# Substitutions in a minibinder against a DUF2383 domain-containing protein

The target is a DUF2383 domain-containing protein from Latilactobacillus.

Target sequence: MLSQTETLSSVTYIMRCNQVVEKLLVFDTVFNEYTQTCRNIVLGRCLVNENLHSLKKYFQKNLVNLRHFVELTESINPPSYFTETNQRLKEAFRGYAESVEKMLSIIETENDSLILEKLQEIRQIQKDYCHQINEALADVAKLG

Starting binder: SSSSAPVPTPEQREVLRAFVRYVLEGDPGGPLADAVVDRLVDRALREHYSSADELRAAVERIRPQL

In silico complex, binder last:
């Protein structure tokens, strides 16, 4: 509890980083499913009651949860050995969440449409941030 | 789409299912339909773990969070 305002031990920091990344992977899985479902709807491969507007509304709850999660991770106070790596993690987490915001914003509410190429570009940006997070986590493990 | 995804033990699969519910619903026993949870677990296995050792280590980190 108080560890968010106090400098963590190296062991606790490494454990916390791993736990944060494990939770991020769940969010990433969800937003990959979102991408696939959007593609299916645009291509006419969906159930009768599936549409982009309803899908966007459902996934906005997951974005709220993701942003709260990112705020918690930004409050972690690392040991000095990890200051640069922690900054890389925080920046990548924030970038990931912003890319999800953009992903949800491209759905045209009035005509229930989106451009698949834009969706794929944003998904690639999310993957790139996940890669940056994994690289930073690997560097944390090396320093520890 | 890779055939190299690790195959979880039944216990490992249950841990992953509970974690998906925990992260998304705030409760390991949250109300997501089983089919949704299983689809997410299957996708996570394909996309986020490249070996049985990596999966085992992740499950060991996840279990105490539940």
């Amino acid at each position: 509890m108080l560890s968010q305002t106090e400098t963590l031990s190296s062991v606790t920091y490494i454990m916390r980083c791993n736990q944060v990344v494990e939770k991020l992977l769940v969010f990433d899985t969800v937003f990959n499913e979102y991408t696939q479902t959007c593609r299916n709807i645009v291509l006419g491969r969906c159930l009768v009651n599936e549409n982009l507007h309803s899908l966007k509304k459902y996934f906005q709850k997951n974005l709220v949860n993701l942003r709260h999660f990112v705020e918690l991770t930004e409050s972690i106070n690392p040991p000095s050995y990890f200051t640069e790596t922690n900054q890389r993690l925080k920046e990548a987490f924030r970038g990931y969440a912003e890319s999800v915001e953009k992903m949800l914003s491209i759905i045209e509410t009035e005509n229930d449409s989106l451009i698949l190429e834009k969706l794929q570009e944003i998904r690639q940006i999310q993957k790139d941030y996940c890669h940056q997070i994994n690289e930073a986590l690997a560097d944390v493990a090396k320093l520890g | 789409s890779s055939s190299s995804a690790p195959v979880p033990t039944p216990e490992q699969r249950e841990v992953l299912r509970a974690f998906v519910r925990y992260v998304l619903e705030g409760d390991p026993g949250g109300p997501l339909a089983d089919a949704v949870v299983d689809r997410l677990v299957d996708r996570a296995l394909r996309e986020h773990y490249s070996s049985a050792d990596e999966l085992r280590a992740a499950v060991e980190r996840i279990r105490p969070q539940l």

All structures and outcomes here are computer predictions, untested by experiment.

## Tyrosine in place of Ala58 and Arg61

How do two tyrosines in the binder's third helix compare with the reference, the best design so far?

Prediction: The mutant ranks far worse and has no reliable pose. Arg61 originally touches target Asn18 and forms a salt bridge with Glu22, which Ala58 grazes. Lost charge or added bulk could be responsible.

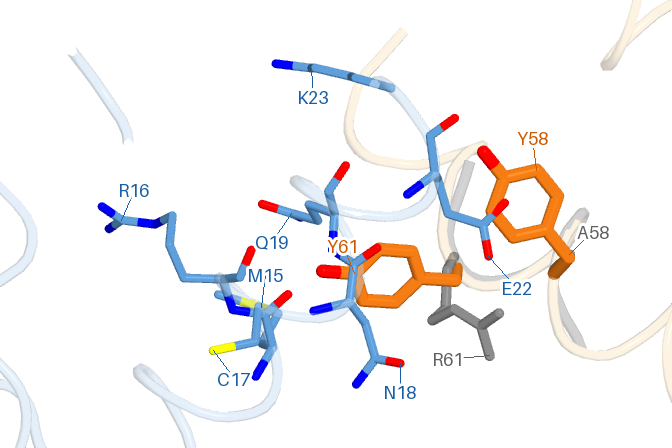
Tyrosines 58 and 61 overlaid on the reference pose near target Asn18 and Glu22, with old side chains gray, new ones orange and target residues blue. The close-ups each come from a single predicted structure, whose polar contacts are dashed; the description keeps to bonds found in a majority of the models.

## Glutamate in place of Arg43 and Arg61

What follows from reversing charges in the second and third helices?

Prediction: Computed binding drops sharply. The arginines pair with target Glu33 and Glu22, which would probably repel glutamates. The binder shifts pose, leaving its Glu43 without a steady partner and its Glu61 against target Leu8 and Thr12.

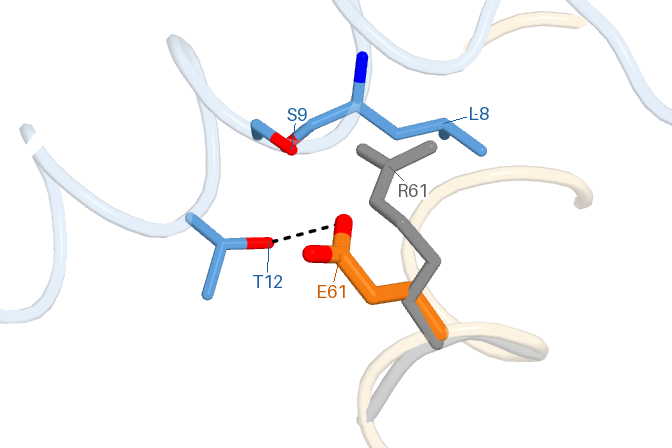
Glutamate 61 near target Leu8 and Thr12, with the old binder overlaid on the new pose.

## Arginine in place of His48

How does arginine fare at this second-helix position?

Prediction: The modelled interaction gets weaker. Histidine rests against target Leu25 and Asp28 and hydrogen-bonds to Thr29. Arginine keeps only Leu25, suggesting that a compact ring fits better.

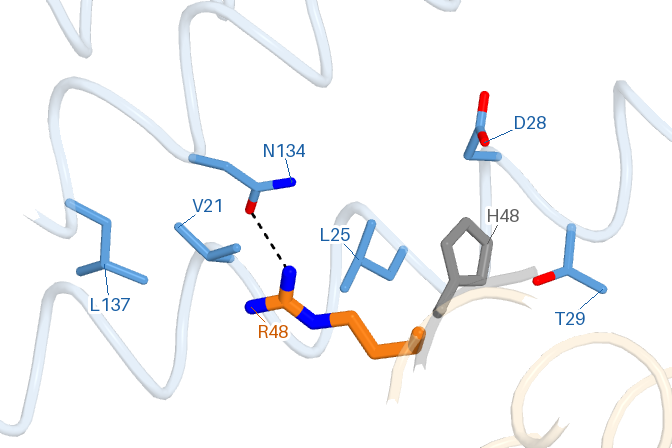
Arginine 48 with target Leu25, Asp28 and Thr29.

## Tryptophan in place of Tyr49

What does a larger ring do in the loop after the second helix?

Prediction: The mutant comes out far behind, with no dependable pose. Tyrosine hydrogen-bonds to target Glu22, and the bulkier tryptophan, lacking a hydroxyl, may be unable to reproduce that bond.

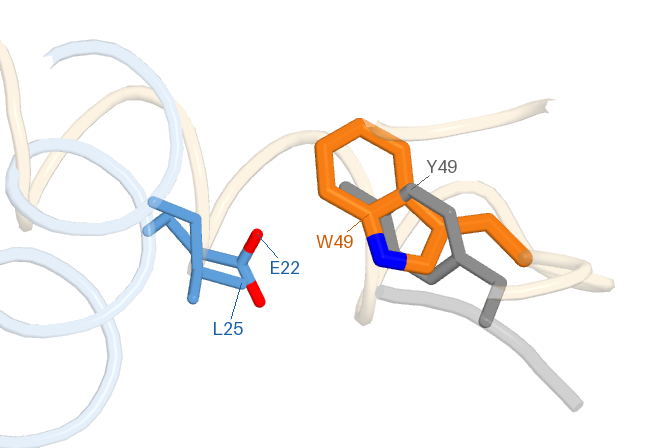
Tryptophan 49 overlaid on the reference pose beside target Glu22 and Leu25.

## Aspartate in place of His48

What if position 48 is acidic?

Prediction: The modelled interface deteriorates severely, and the binder's placement becomes uncertain. Aspartate removes the ring lying against target Leu25 and would bring negative charge near Asp28, a plausible source of repulsion.

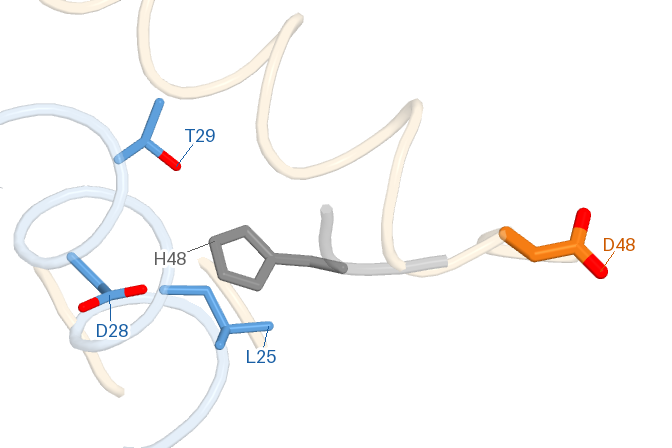
Aspartate 48 overlaid on the reference pose near target Leu25, Asp28 and Thr29.

## Methionine in place of Gln65

How does a nonpolar side chain do late in the third helix?

Prediction: Computed binding goes up, and this mutant becomes the reference. Glutamine touches target Gln19, while methionine also reaches Lys23, perhaps lying along its hydrocarbon stem. The gain comes although binder Arg43 loses its salt bridge to target Glu33.

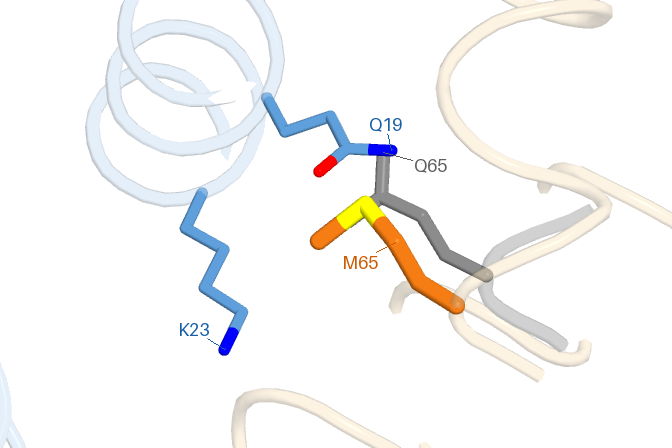
Methionine 65 with target Gln19 and Lys23.

## Asparagine in place of Leu24

What happens when this first-helix position turns polar?

Prediction: The mutant ranks much worse, and no trustworthy pose emerges. Leucine covers target Val26, Phe27 and Val30, a hydrophobic patch that probably offers an amide few hydrogen-bond partners.

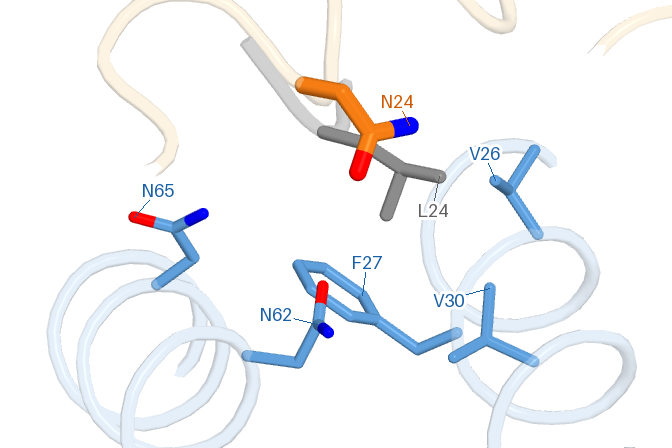
Asparagine 24 overlaid on the reference pose by target Val26, Phe27 and Val30.

## Histidine in place of Met65

How does a ring compare with the methionine?

Prediction: The modelled interaction gets much weaker. Histidine keeps target Gln19 but loses Lys23, perhaps for lack of reach. Glutamine also misses Lys23, so that loss may not explain the whole drop.

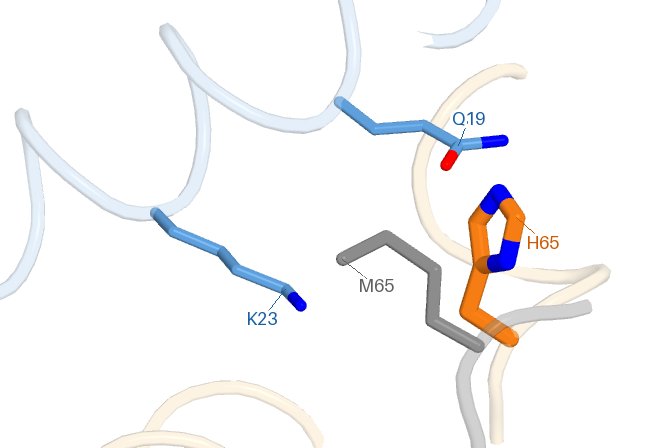
Histidine 65 with target Gln19 and Lys23.

## Histidine in place of Arg39

What comes of shortening this second-helix side chain?

Prediction: Computed binding goes down. The salt bridge to target Glu33 gives way to a hydrogen bond, as fits a mostly neutral histidine. Binder Arg43 regains its own bridge to Glu33, apparently without making up the difference.

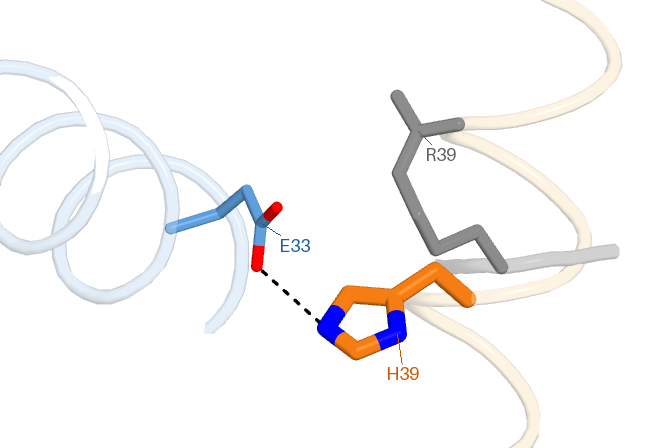
Histidine 39 with target Glu33.

## Leucine in place of Phe19, asparagine in place of Arg61

How do smaller residues in the first and third helices fare together?

Prediction: The modelled interface improves, and both substitutions enter the reference. Leucine keeps phenylalanine's contacts with target Glu22 and Val26 but drops Lys23. Asparagine stays against target Asn18 without the salt bridge to Glu22, so that bridge appears dispensable. The contacts do not explain the gain, and neither substitution can be credited alone.

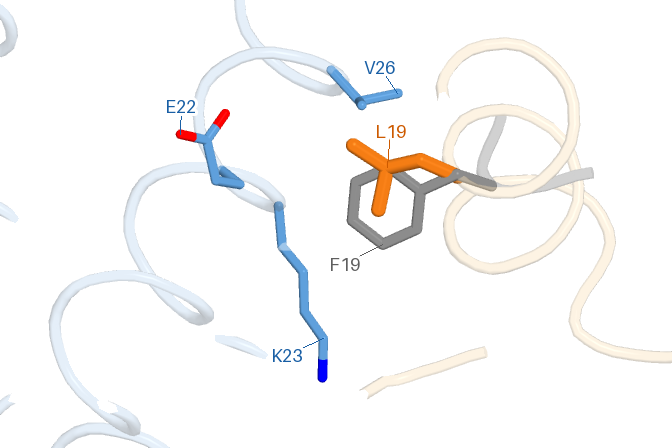
Leucine 19 with target Glu22, Lys23 and Val26.

## Isoleucine in place of Leu24, glutamine in place of Glu47

What do conservative substitutions in the first two helices do?

Prediction: This mutant falls far behind. Isoleucine, branched nearer the backbone, holds target Val30 but loses Val26. Glutamine only brushes target Asn32, to which glutamate hydrogen-bonds. Either loss could matter.

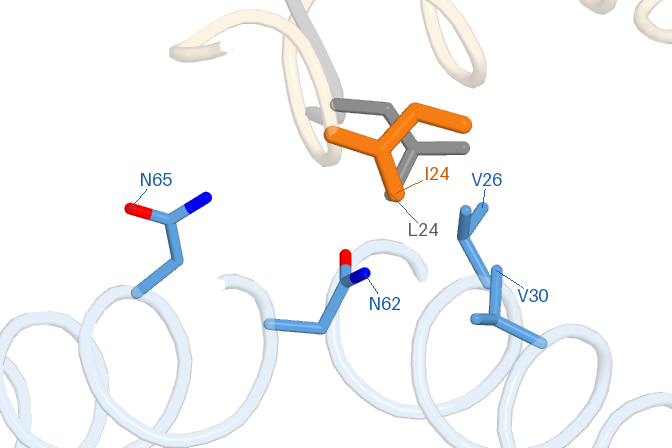
Isoleucine 24 with target Val26 and Val30.

## Serine in place of Glu47

What happens when position 47 alone changes, to a small polar residue?

Prediction: The mutant ranks worse. Serine scarcely meets target Asn32 and makes no hydrogen bond to it. Since glutamine also loses the bond, both glutamate's length and its carboxylate may count.

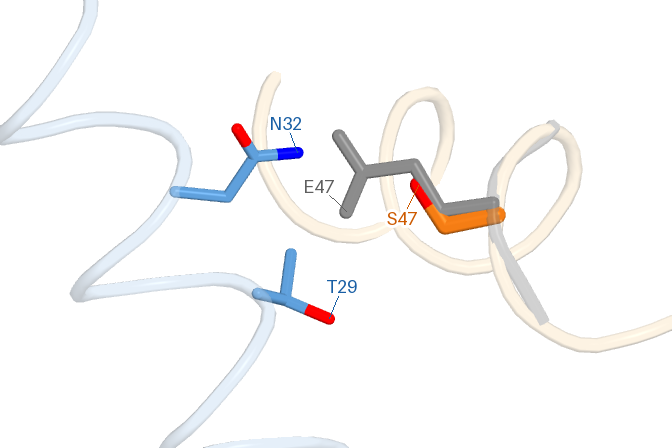
Serine 47 with target Thr29 and Asn32.

## Arginine in place of Met65

How does a long, charged side chain do here?

Prediction: The modelled interaction weakens. Arginine still touches target Gln19, but replaces methionine's packing against Lys23 with a close approach of two positive charges, which is probably unfavorable.

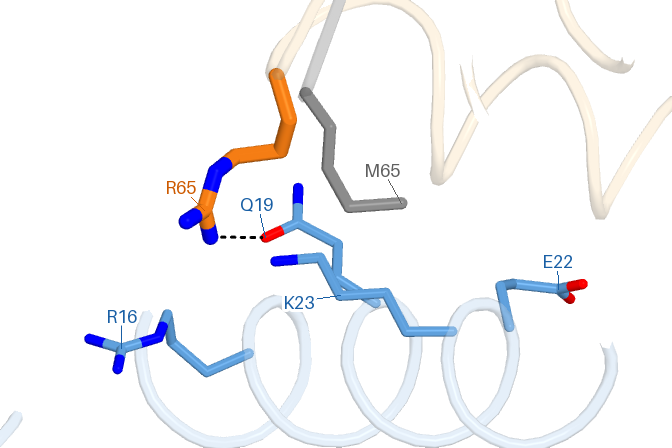
Arginine 65 with target Gln19 and Lys23.

## Leucine in place of Ala44

What does added bulk do in the second helix?

Prediction: The mutant comes out ahead and becomes the reference. Alanine just grazes target Thr29, whereas leucine reaches Leu25, plausibly burying more hydrophobic surface. Binder Tyr49 now also meets Leu25, and binder His48 trades its hydrogen bonds to target Thr29 and the Leu25 backbone for one to Asp28.

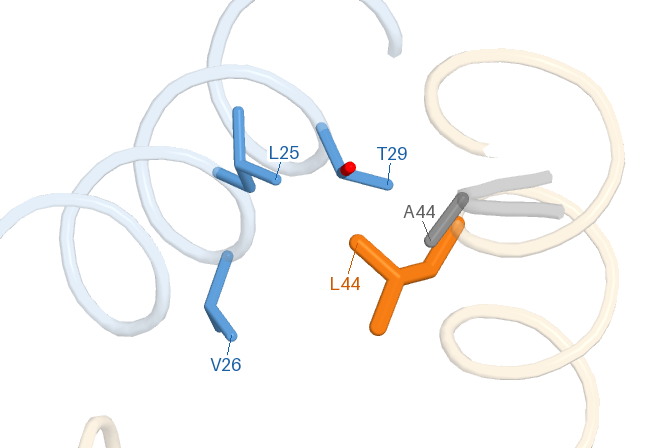
Leucine 44 with target Leu25, Val26 and Thr29.

## Alanine in place of Leu24

What if position 24 stays nonpolar but shrinks?

Prediction: Computed binding falls. Alanine loses target Val26 and Phe27 and only skims Val30, apparently leaving the patch uncovered. Binder Asn61 also loses a hydrogen bond to target Glu22.

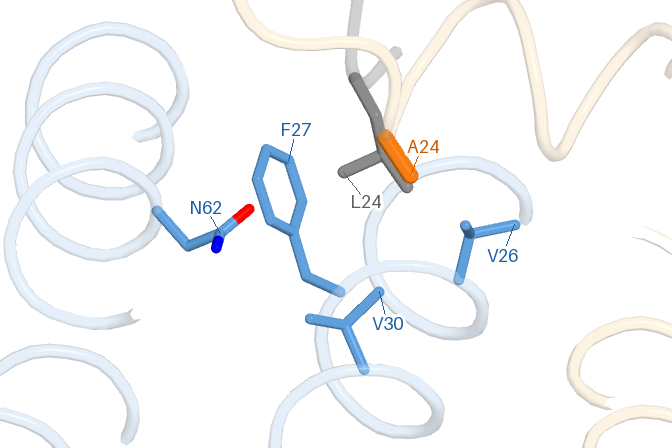
Alanine 24 with target Val26, Phe27 and Val30.

## Proline in place of Gly29, arginine in place of Leu44

How does a stiffer loop combine with a new charge in the second helix?

Prediction: The modelled interface deteriorates greatly. Proline loses glycine's faint contact with target Asn65. Arginine keeps target Leu25 and gains a salt bridge to Glu22, but binder Tyr49 loses its hydrogen bond there. Competition for Glu22 or a strained loop could be the cause.

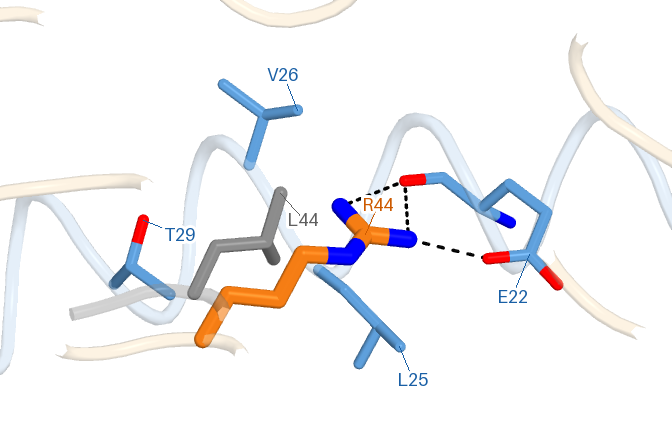
Arginine 44 with target Glu22, Leu25 and Thr29.

## Valine in place of Leu19

What does a shorter side chain do at this first-helix position?

Prediction: The mutant ranks far worse. Valine touches target Val26 as leucine does, so that contact cannot explain it. Binder Leu24 loses target Val26 and binder Tyr49 loses target Leu25, hinting at a wider shift; valine also suits helices less well.

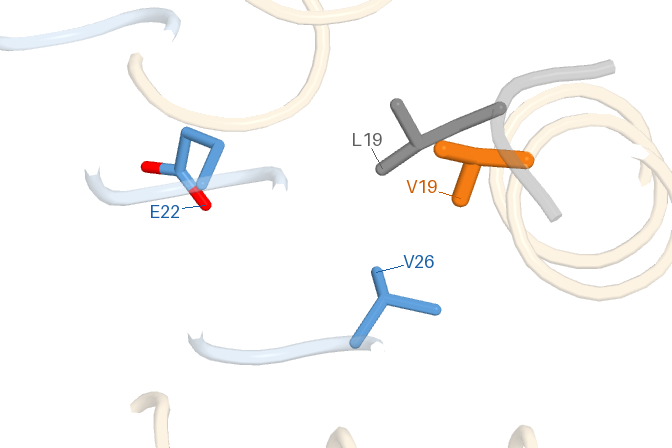
Valine 19 with target Glu22 and Val26.

## What the target wants from a binder

The best design carries leucine in place of Phe19 and Ala44, asparagine in place of Arg61 and methionine in place of Gln65. It ranks far better than the start, with a confidently predicted interface.

Final binder: SSSSAPVPTPEQREVLRALVRYVLEGDPGGPLADAVVDRLVDRLLREHYSSADELRAAVENIRPML

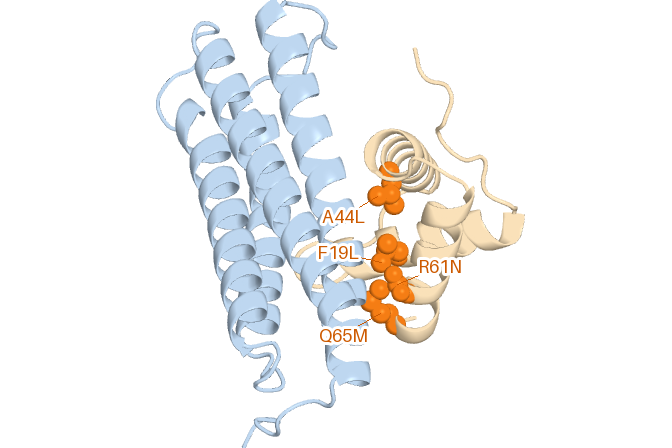
The final complex, with the target pale blue, the binder pale orange and side chains that differ from the start as orange spheres.

The predictions favor hydrophobic cover for target Leu25, Val26, Phe27 and Val30, supplied by binder Val23, Leu40 and leucines at 19, 24 and 44. Binder position 65 does best with methionine, flexible and uncharged, against target Gln19 and Lys23.

Around this core they favor specific polar partners: binder Arg39 and Arg43 by target Glu33, binder Glu47 by target Asn32, binder His48 by target Asp28, and binder Tyr49 and Asn61 by target Glu22.

They disfavor polar or small residues at binder position 24, valine at 19, tryptophan at 49, acidic groups facing the target's acids, and positive charge beside its Lys23. Even a new salt bridge can accompany weaker predicted binding, so each substitution needs judging by what its neighbors keep.